The target is the phage gp6-like head-tail connector protein from Lactococcus.

Target sequence: MDLKEYKEQIKEKLEFLQEPQKPDDAAYMKHYEMVLDFVIDKVLNDVSLYTHIPIEEFPDSIFQTIVMLASNFIDSFGLINDEETNANQDIKEISEGDTKVVYADKRLRLQQSLSSSSINGNFTALLNSVRRLP

Starting nanobody, numbered sequentially along the chain: QVQLQESGGGLVQAGGSLRLSCAASGSISGISAMGWYRQAPGKQRELVAAIIRSGKTYYANSVKGRFTISRDNAANTVYLQMNSLKPEDTAVYYCNVEMITPGGYRYSYWGQGTQVTVSS

Predicted starting complex, target first:
């Protein structure tokens, strides 16, 4: 598999699950992209170690599990949307009557859909089904 | 520890150019971003330009089109080419290196700073 393309596909899904709150702020977006890249690499390595499968040989069946593990890791540690990170929320979106509410509802529904499909299976159950002996 | 060696600052007339460099050494595995911040008197330190591990670059709006960041991965060195300099660019420029550990903690390392002065 093309690892760069695989990582970009994961990142595209994470951008839906972990929407950047200040997309016009270069310092924020630098940090946001750093966190996504770090988490993707971490989860890929952790899953490889757990399954004993080299990353280049991952079956397609675990792609969605990788995305959900990455998203859950970001949430668990408040890496992107922590309250402290978001202290300077865009007041223009609130004061100007912008599309803030519409974006939140769309993103929330998407996140809930992905979580629901993950809930039908145990993360370790799926990973164990593909796991190799060392 | 990470050690940073900066060079390239100085005095230049408006419209001129300077090239800053910053070499990182020491425990440098796991560098996630390299770049420059600047601080003018009475102002907060602000991002000027950064390049992250993937090679993506980020620029403050005030320098887009005039400044270019690049990286030599073999030498763990980042360069800032500053063209069309303006008096507003006068500041101390700090090299910055960021690392993220496997546990998600972020460390920032800062250079000593180099003065850039742009005369009218």
């Amino acid at each position: 598999m093309d690892l760069k393309e695989y990582k970009e596909q994961i990142k595209e899904k994470l951008e839906f699950l972990q929407e950047p709150q200040k997309p016009d702020d270069a310092a924020y977006m630098k940090h946001y992209e750093m966190v996504l890249d770090f988490v993707i690499d971490k989860v890929l390595n952790d899953v490889s170690l757990y399954t004993h499968i080299p990353i280049e040989e991952f079956p397609d069946s675990i792609f969605q599990t990788i995305v959900m593990l990455a998203s859950n890791f970001i949430d668990s540690f408040g890496l992107i949307n922590d309250e402290e990170t978001n202290a300077n929320q865009d007041i223009k979106e609130i004061s100007e009557g912008d599309t803030k509410v519409v974006y939140a509802d769309k993103r929330l529904r998407l996140q809930q859909s992905l979580s629901s499909s993950s809930i039908n299976g145990n993360f370790t159950a799926l990973l164990n089904s593909v796991r190799r002996l060392p | 520890q990470v050690q940073l060696q900066e060079s390239g600052g100085g005095l230049v007339q408006a419209g001129g150019s300077l090239r800053l460099s910053c070499a990182a050494s020491g425990s440098i595995s796991g560098i996630s971003a390299m770049g420059w911040y600047r601080q003018a008197p009475g102002k907060q330190r602000e991002l000027v330009a950064a390049i992250i591990r993937s090679g993506k670059t980020y620029y403050a709006n005030s320098v887009k089109g005039r400044f270019t960041i690049s990286r030599d991965n073999a030498a763990n060195t980042v360069y800032l080419q500053m063209n069309s300099l303006k008096p507003e660019d006068t500041a101390v420029y700090y090299c910055n290196v960021e690392m993220i550990t496997p546990g998600g903690y972020r460390y920032s390392y800062w250079g000593q700073g180099t003065q850039v002065t742009v005369s009218s």

Every structure and outcome here comes from computation, and no affinity has been measured.

The first design makes the edits A33L and Y59I. In the starting nanobody, our baseline, CDR1 Ala33 rests against target Met34, while CDR2 Tyr59 only grazes target Ala26. The result is a large predicted loss, with no reliable pose. Leucine may be too big for the space beside Met34, though the edits can't be separated.

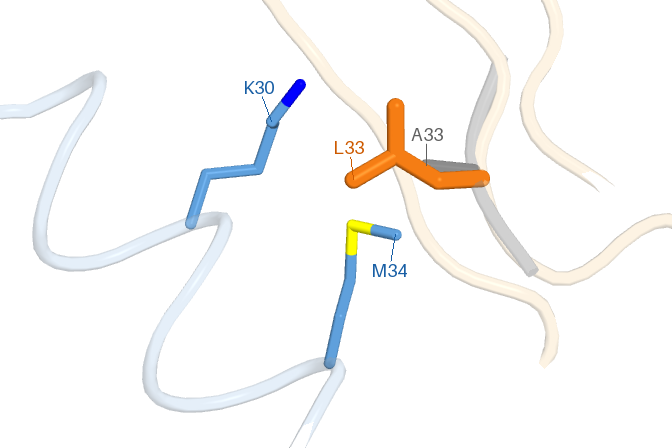
A33L on the baseline pose near target Lys30 and Met34, with the old side chain gray, the new one orange and target residues blue. Only one of the repeated predictions is pictured each time, with dashes for its possible hydrogen bonds; the discussion ignores those that don't recur across predictions.

Next come A50E, E98W and T101F. CDR2 Ala50 lies against target Lys30, CDR3 Glu98 forms a salt bridge with that lysine and contacts Met34, and Thr101 brushes target Phe38. Computed binding goes down sharply, and the nanobody can't be placed with confidence. Tryptophan gives up the salt bridge, and a glutamate in Ala50's small space probably can't replace it.

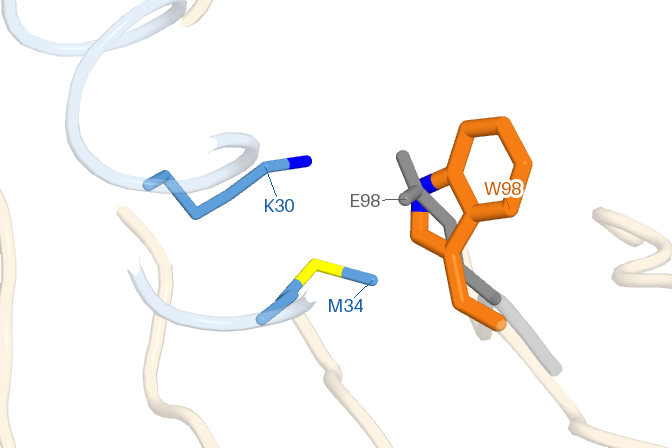
E98W on the baseline pose, with target Lys30 and Met34.

A33M, A50L, Y58F and I100L all alter contact residues. The alanines touch target Met34 and Lys30 respectively, CDR2 Tyr58 covers Met29 and Lys30, and CDR3 Ile100 meets Met34 and Phe38. This design is expected to be a much weaker binder. No dependable pose emerges, perhaps because enlarging both alanines holds the nanobody off the target helix.

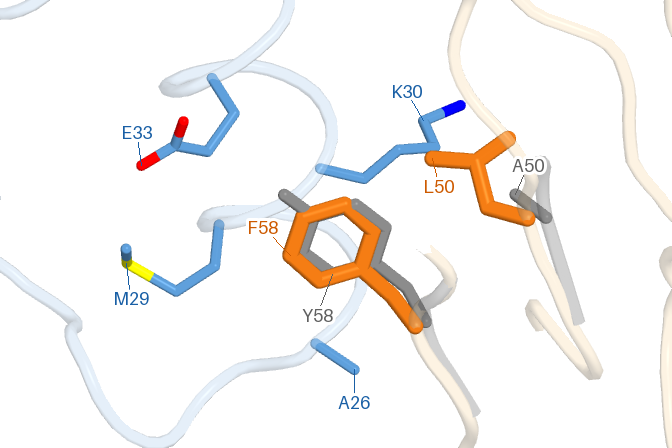
Y58F and A50L on the baseline pose, with target Ala26, Met29, Lys30 and Glu33.

With S32I, K56E and I100F, the edits reach CDR1 Ser32, which skims target Met34, CDR2 Lys56, which pairs with target Glu33 near Lys11, and Ile100 again. The predicted effect is strongly negative, and the pose is unresolved. Glu56 would face another acid in target Glu33, and the two bulkier residues may crowd Met34.

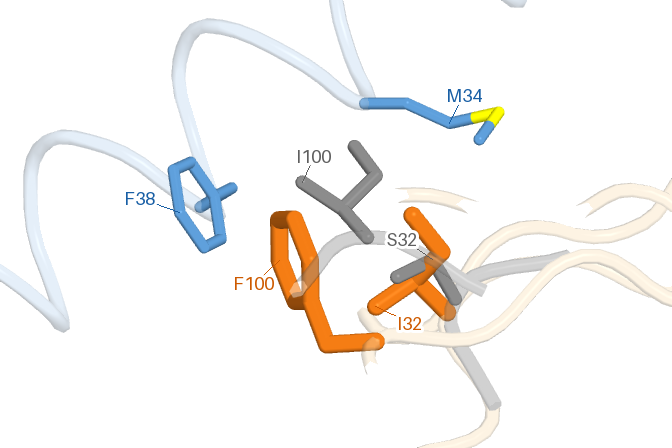
I100F and S32I on the baseline pose, beside target Met34 and Phe38.

Now take I52M, R53K, P102A and R106L. CDR2 Ile52 sits on target Met34 and CDR3 Arg106 on target His31, while Arg53 and Pro102 have no consistent contact. Computed binding goes up, making this the baseline. The pose shifts: Met52 spans target Glu33 and Met34, Leu106 lightly touches Arg107 and Leu110, and Ala102 grazes Leu114. The nanobody's Ile31 also settles onto target Met34, Asp37 and Phe38. Removing a positive charge near target Arg107 could help, but no single edit can be credited.

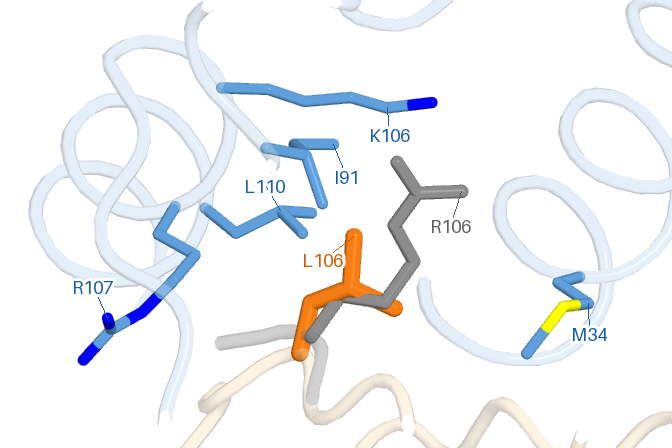
R106L, with the old binder laid onto the new pose, near target Met34, Lys106, Arg107 and Leu110.

The following design carries Y58P, Y59F and G104A. Tyr58 now covers target Ala26, Met29 and Lys30 and hydrogen bonds to Glu33. Tyr59 grazes Ala26, and CDR3 Gly104 skims Phe38, Leu110, Gln111 and Leu114. Computed binding is about unchanged, so the baseline stays. Pro58 keeps the packing without the hydrogen bond, Ala104 rests on target Leu114, and the nanobody's Lys53 pairs with target Asp41. These gains may offset the contacts Ile31 loses as the pose moves.

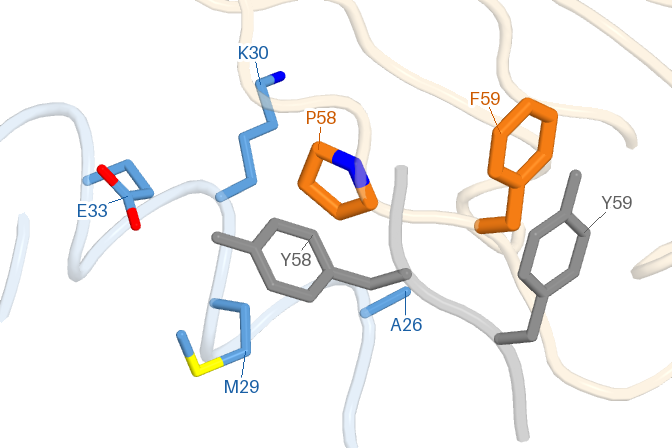
Y58P and Y59F, with target Ala26, Met29, Lys30 and Glu33.

S32Y, Y58F and E98T come next. Ser32 barely reaches target Met34, Tyr58 bonds to Glu33, and Glu98 engages Lys30, His31 and Met34. A large predicted loss follows, without a credible pose. Since the proline design tolerates losing Tyr58's hydroxyl, the missing Glu98 salt bridge or the bulk of Tyr32 is a likelier cause.

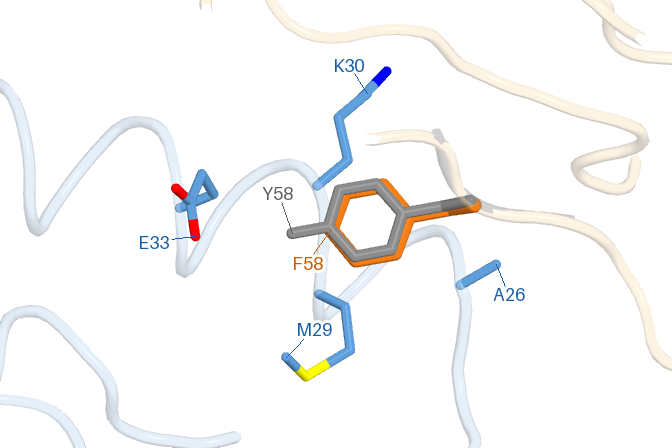
Y58F on the baseline pose, with target Ala26, Met29, Lys30 and Glu33.

Y58Q and Y109H replace the tyrosine lying over target Ala26, Met29 and Lys30 and a CDR3 tyrosine with no lasting contact. The predicted effect is heavily negative. In a shifted pose, Gln58 retains only Met29, His109 grazes target Asp98 and Thr99, and the nanobody's Ile31 loses its packing. A flexible, polar glutamine probably covers this patch less well than a ring.

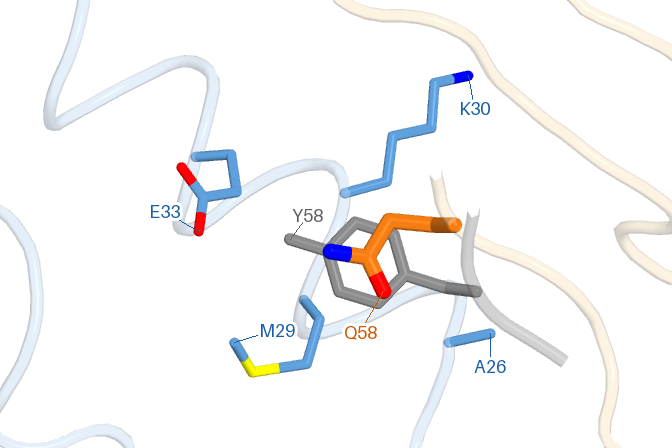
Y58Q, with target Ala26, Met29, Lys30 and Glu33.

Another design combines M52K, Y58I, G104S and Y109N. Met52 lies on target Glu33 and Met34, Tyr58 on the patch around Met29, and Gly104 near Phe38 and Leu114, while Tyr109 is free. Computed binding goes down a long way, leaving no trustworthy pose. Lys52 would bring a charge close to target Met34 and Lys30, one of several possible problems.

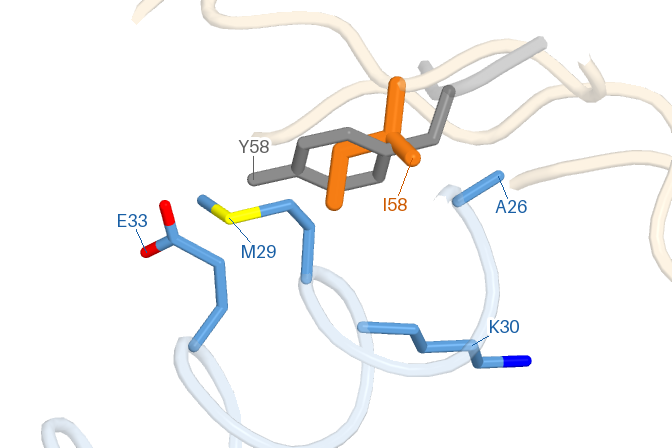
Y58I, with target Ala26, Met29, Lys30 and Glu33.

In the design with I28T, K56R and M99Q, CDR1 Ile28 starts with no steady contact, Lys56 pairs with target Glu33, and CDR3 Met99 brushes Met34. There is a predicted gain, and these edits join the baseline. Arg56 lies along target Glu33 and forms a salt bridge with Glu15, plausibly helped by arginine's reach and broad charged tip. Thr28 and Gln99 make no consistent contact. As the pose shifts, Ile31 lets go, but Ser54 hydrogen bonds to target Glu33, and Asn96 and framework Leu47 engage target Lys30.

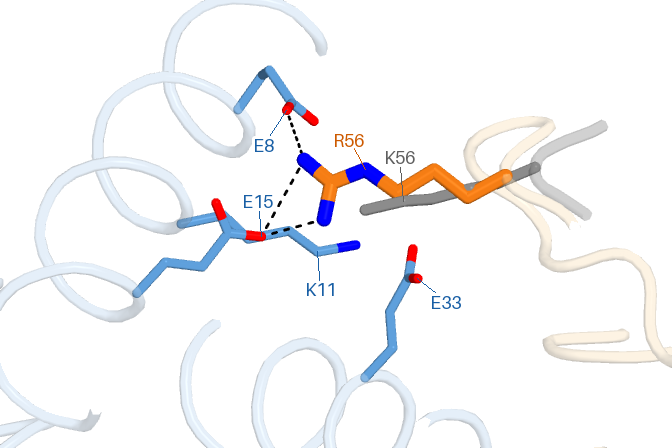
K56R, with target Glu8, Lys11, Glu15 and Glu33.

Then come Y58H, I100V, Y107F and S108R. Tyr58 holds its usual patch, Ile100 contacts target Phe38, and CDR3 Tyr107 and Ser108 skim target Arg107. A much weaker binder is expected. His58 preserves the tyrosine's contacts, but Val100 hardly reaches Phe38. The pose moves, taking Phe107 to target Tyr103 and Arg108 to target Val102 and Ala104, and Glu98 loses its salt bridge to target Arg107. The cost therefore seems to lie in CDR3.

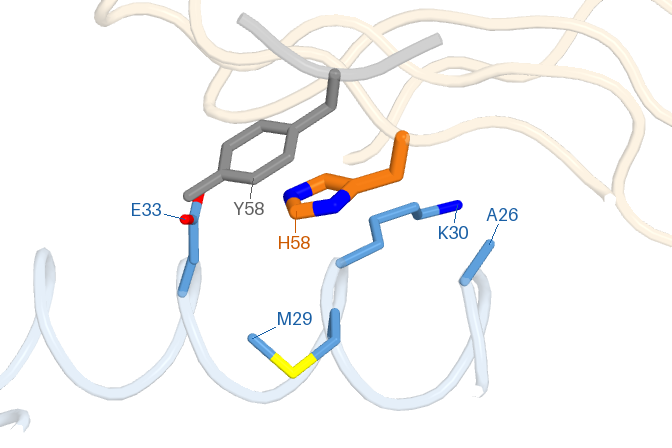
Y58H, with target Ala26, Met29, Lys30 and Glu33.

G30S, M52F and E98D change a CDR1 glycine without stable contacts, the methionine on target Lys30 and Glu33, and the glutamate bridging target Lys30 and Arg107. The predicted effect is negative. Phe52 adds contact with Met34, but Asp98 pairs only with Lys30, presumably too short to serve both charges. The shifted pose also breaks Ser54's bond to target Glu33.

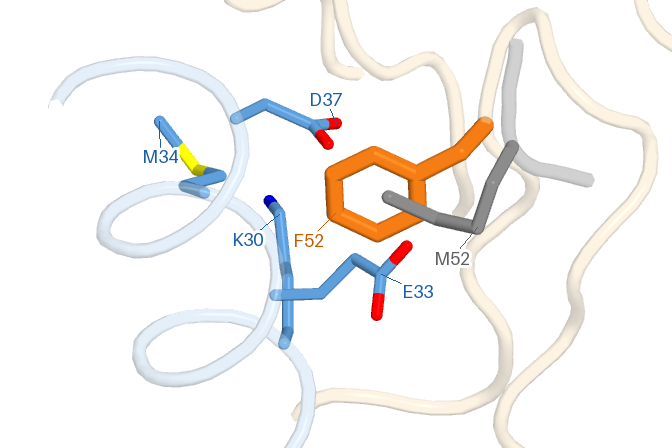
M52F, with target Lys30, Glu33, Met34 and Asp37.

G104P and S108G both fall in CDR3, where Gly104 skims target Phe38 and Leu114 and Ser108 grazes target Arg107. This design is expected to be a stronger binder and becomes the baseline. Pro104 nestles against target Phe38, Asp41, Lys42 and Leu114, while Gly108 touches only lightly. Elsewhere, Ser32 hydrogen bonds to target Asp37 and framework Tyr37 to target Asp90. Proline likely fills a space and stiffens the loop, though Gly108 may contribute.

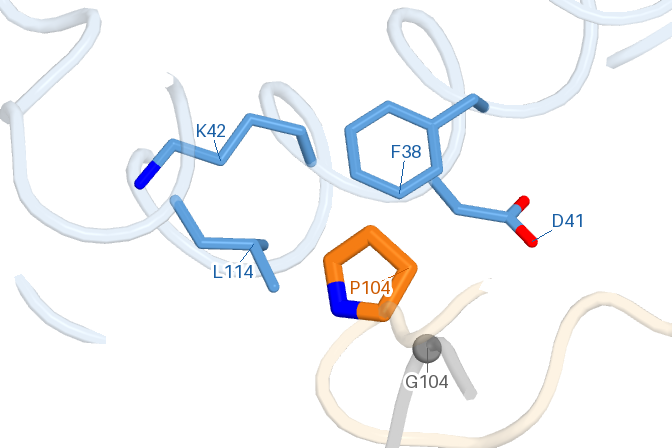
G104P, with target Phe38, Asp41, Lys42 and Leu114.

The next edits are R56H, N96V, P104M and L106W. Arg56 pairs with target Glu15 and Glu33, Asn96 bonds to Lys30, Pro104 sits between Phe38 and Leu114, and Leu106 lies against Met34, Phe38 and Arg107. Computed binding goes down steeply, and no convincing pose remains. Polar anchors are removed while snug residues grow, and either could be responsible.

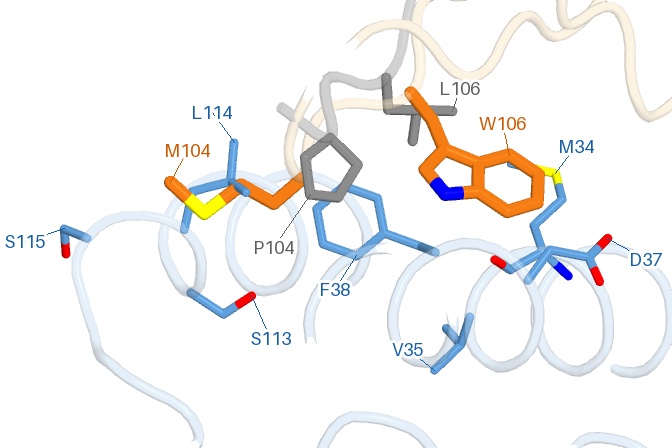
L106W and P104M on the baseline pose, near target Met34, Phe38 and Leu114.

Consider S32H, Y105F and Y107G. Ser32 bonds to target Asp37, CDR3 Tyr105 rests on Leu114, and Tyr107 grazes target Arg107. The predicted loss is large. His32 keeps the hydrogen bond and adds packing, while Phe105 moves from Leu114 to Met34 and Arg107, and Arg56 loses its salt bridge to target Glu33. The contacts only partly explain the drop, and Gly107 may also loosen the loop.

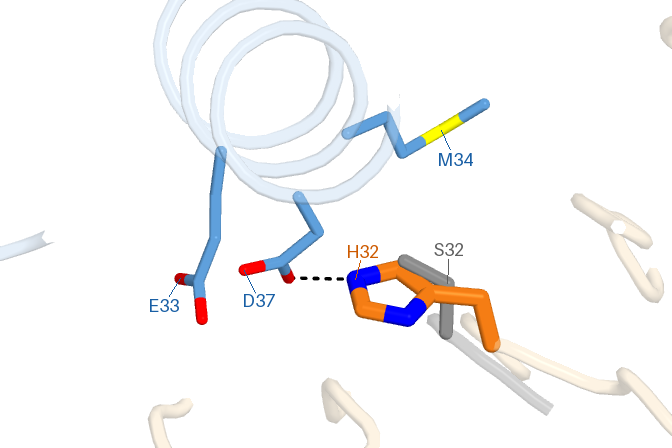
S32H, with target Glu33, Met34 and Asp37.

S32H also appears alongside S54F and L106R. The serines hydrogen bond to target Asp37 and Glu33 respectively, and Leu106 fits against Met34, Phe38 and Arg107. The predicted effect is severely negative, with no reliable placement. Phe54 cannot keep the serine's hydrogen bond, and Arg106 would return a positive charge to a largely hydrophobic site beside target Arg107.

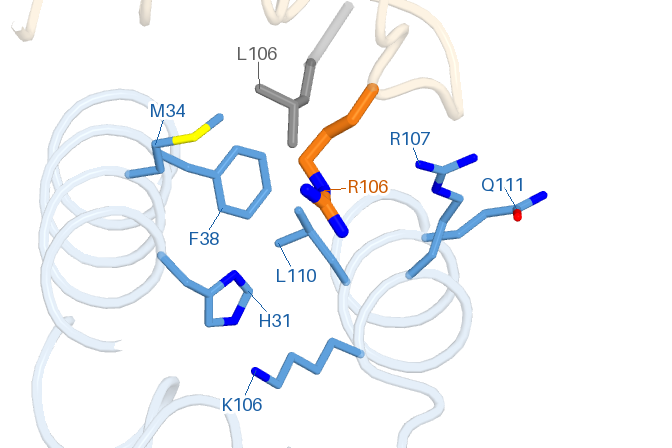
L106R on the baseline pose, near target Met34, Phe38, Arg107 and Gln111.

The best design overall carries I28T, I52M, R53K, K56R, M99Q, P102A, G104P, R106L and S108G. It has a confidently modelled interface and is expected to be a much stronger binder than the start.

Final sequence: QVQLQESGGGLVQAGGSLRLSCAASGSTSGISAMGWYRQAPGKQRELVAAIMKSGRTYYANSVKGRFTISRDNAANTVYLQMNSLKPEDTAVYYCNVEQITAGPYLYGYWGQGTQVTVSS

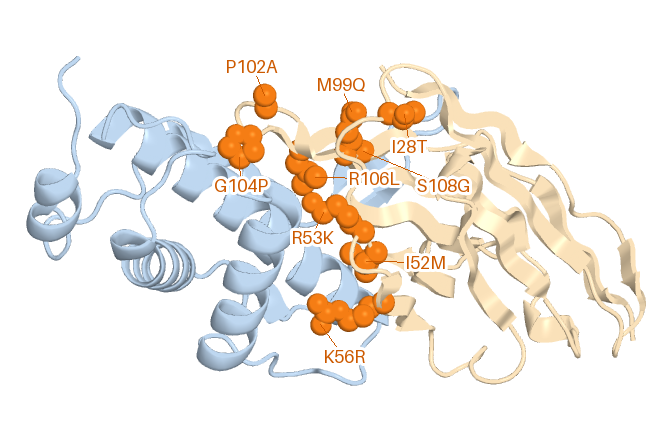
The final complex, with the target pale blue, the binder pale orange and side chains that differ from the start as orange spheres.

The predictions favor a binder that combines close hydrophobic packing with well-placed polar partners along the target helix from Ala26 to Lys42. Target Lys30 suits a full-length glutamate at binder position 98, which also reaches target Arg107, supported by Asn96 and Tyr37. The acidic target residues Glu15, Glu33 and Asp37 suit arginine at 56 and small hydrogen bond donors at 54 and 32. The target's Met34, Phe38 and Leu114 surface favors Ile100, Pro104, Tyr105 and Leu106 in CDR3. Around target Met29 and Lys30, the predictions favor Tyr58, with proline tolerated in one design, and a flexible methionine at 52. Framework Tyr37, Arg45 and Trp110 extend the interface over target Ile91, Ile94 and Tyr103.

Because the edits come in groups, the cautions are inferences. The predictions argue against enlarging binder positions 32, 33 and 50, shortening or removing the acid at 98, placing an acid at 56, and putting a charged or very bulky side chain at 106.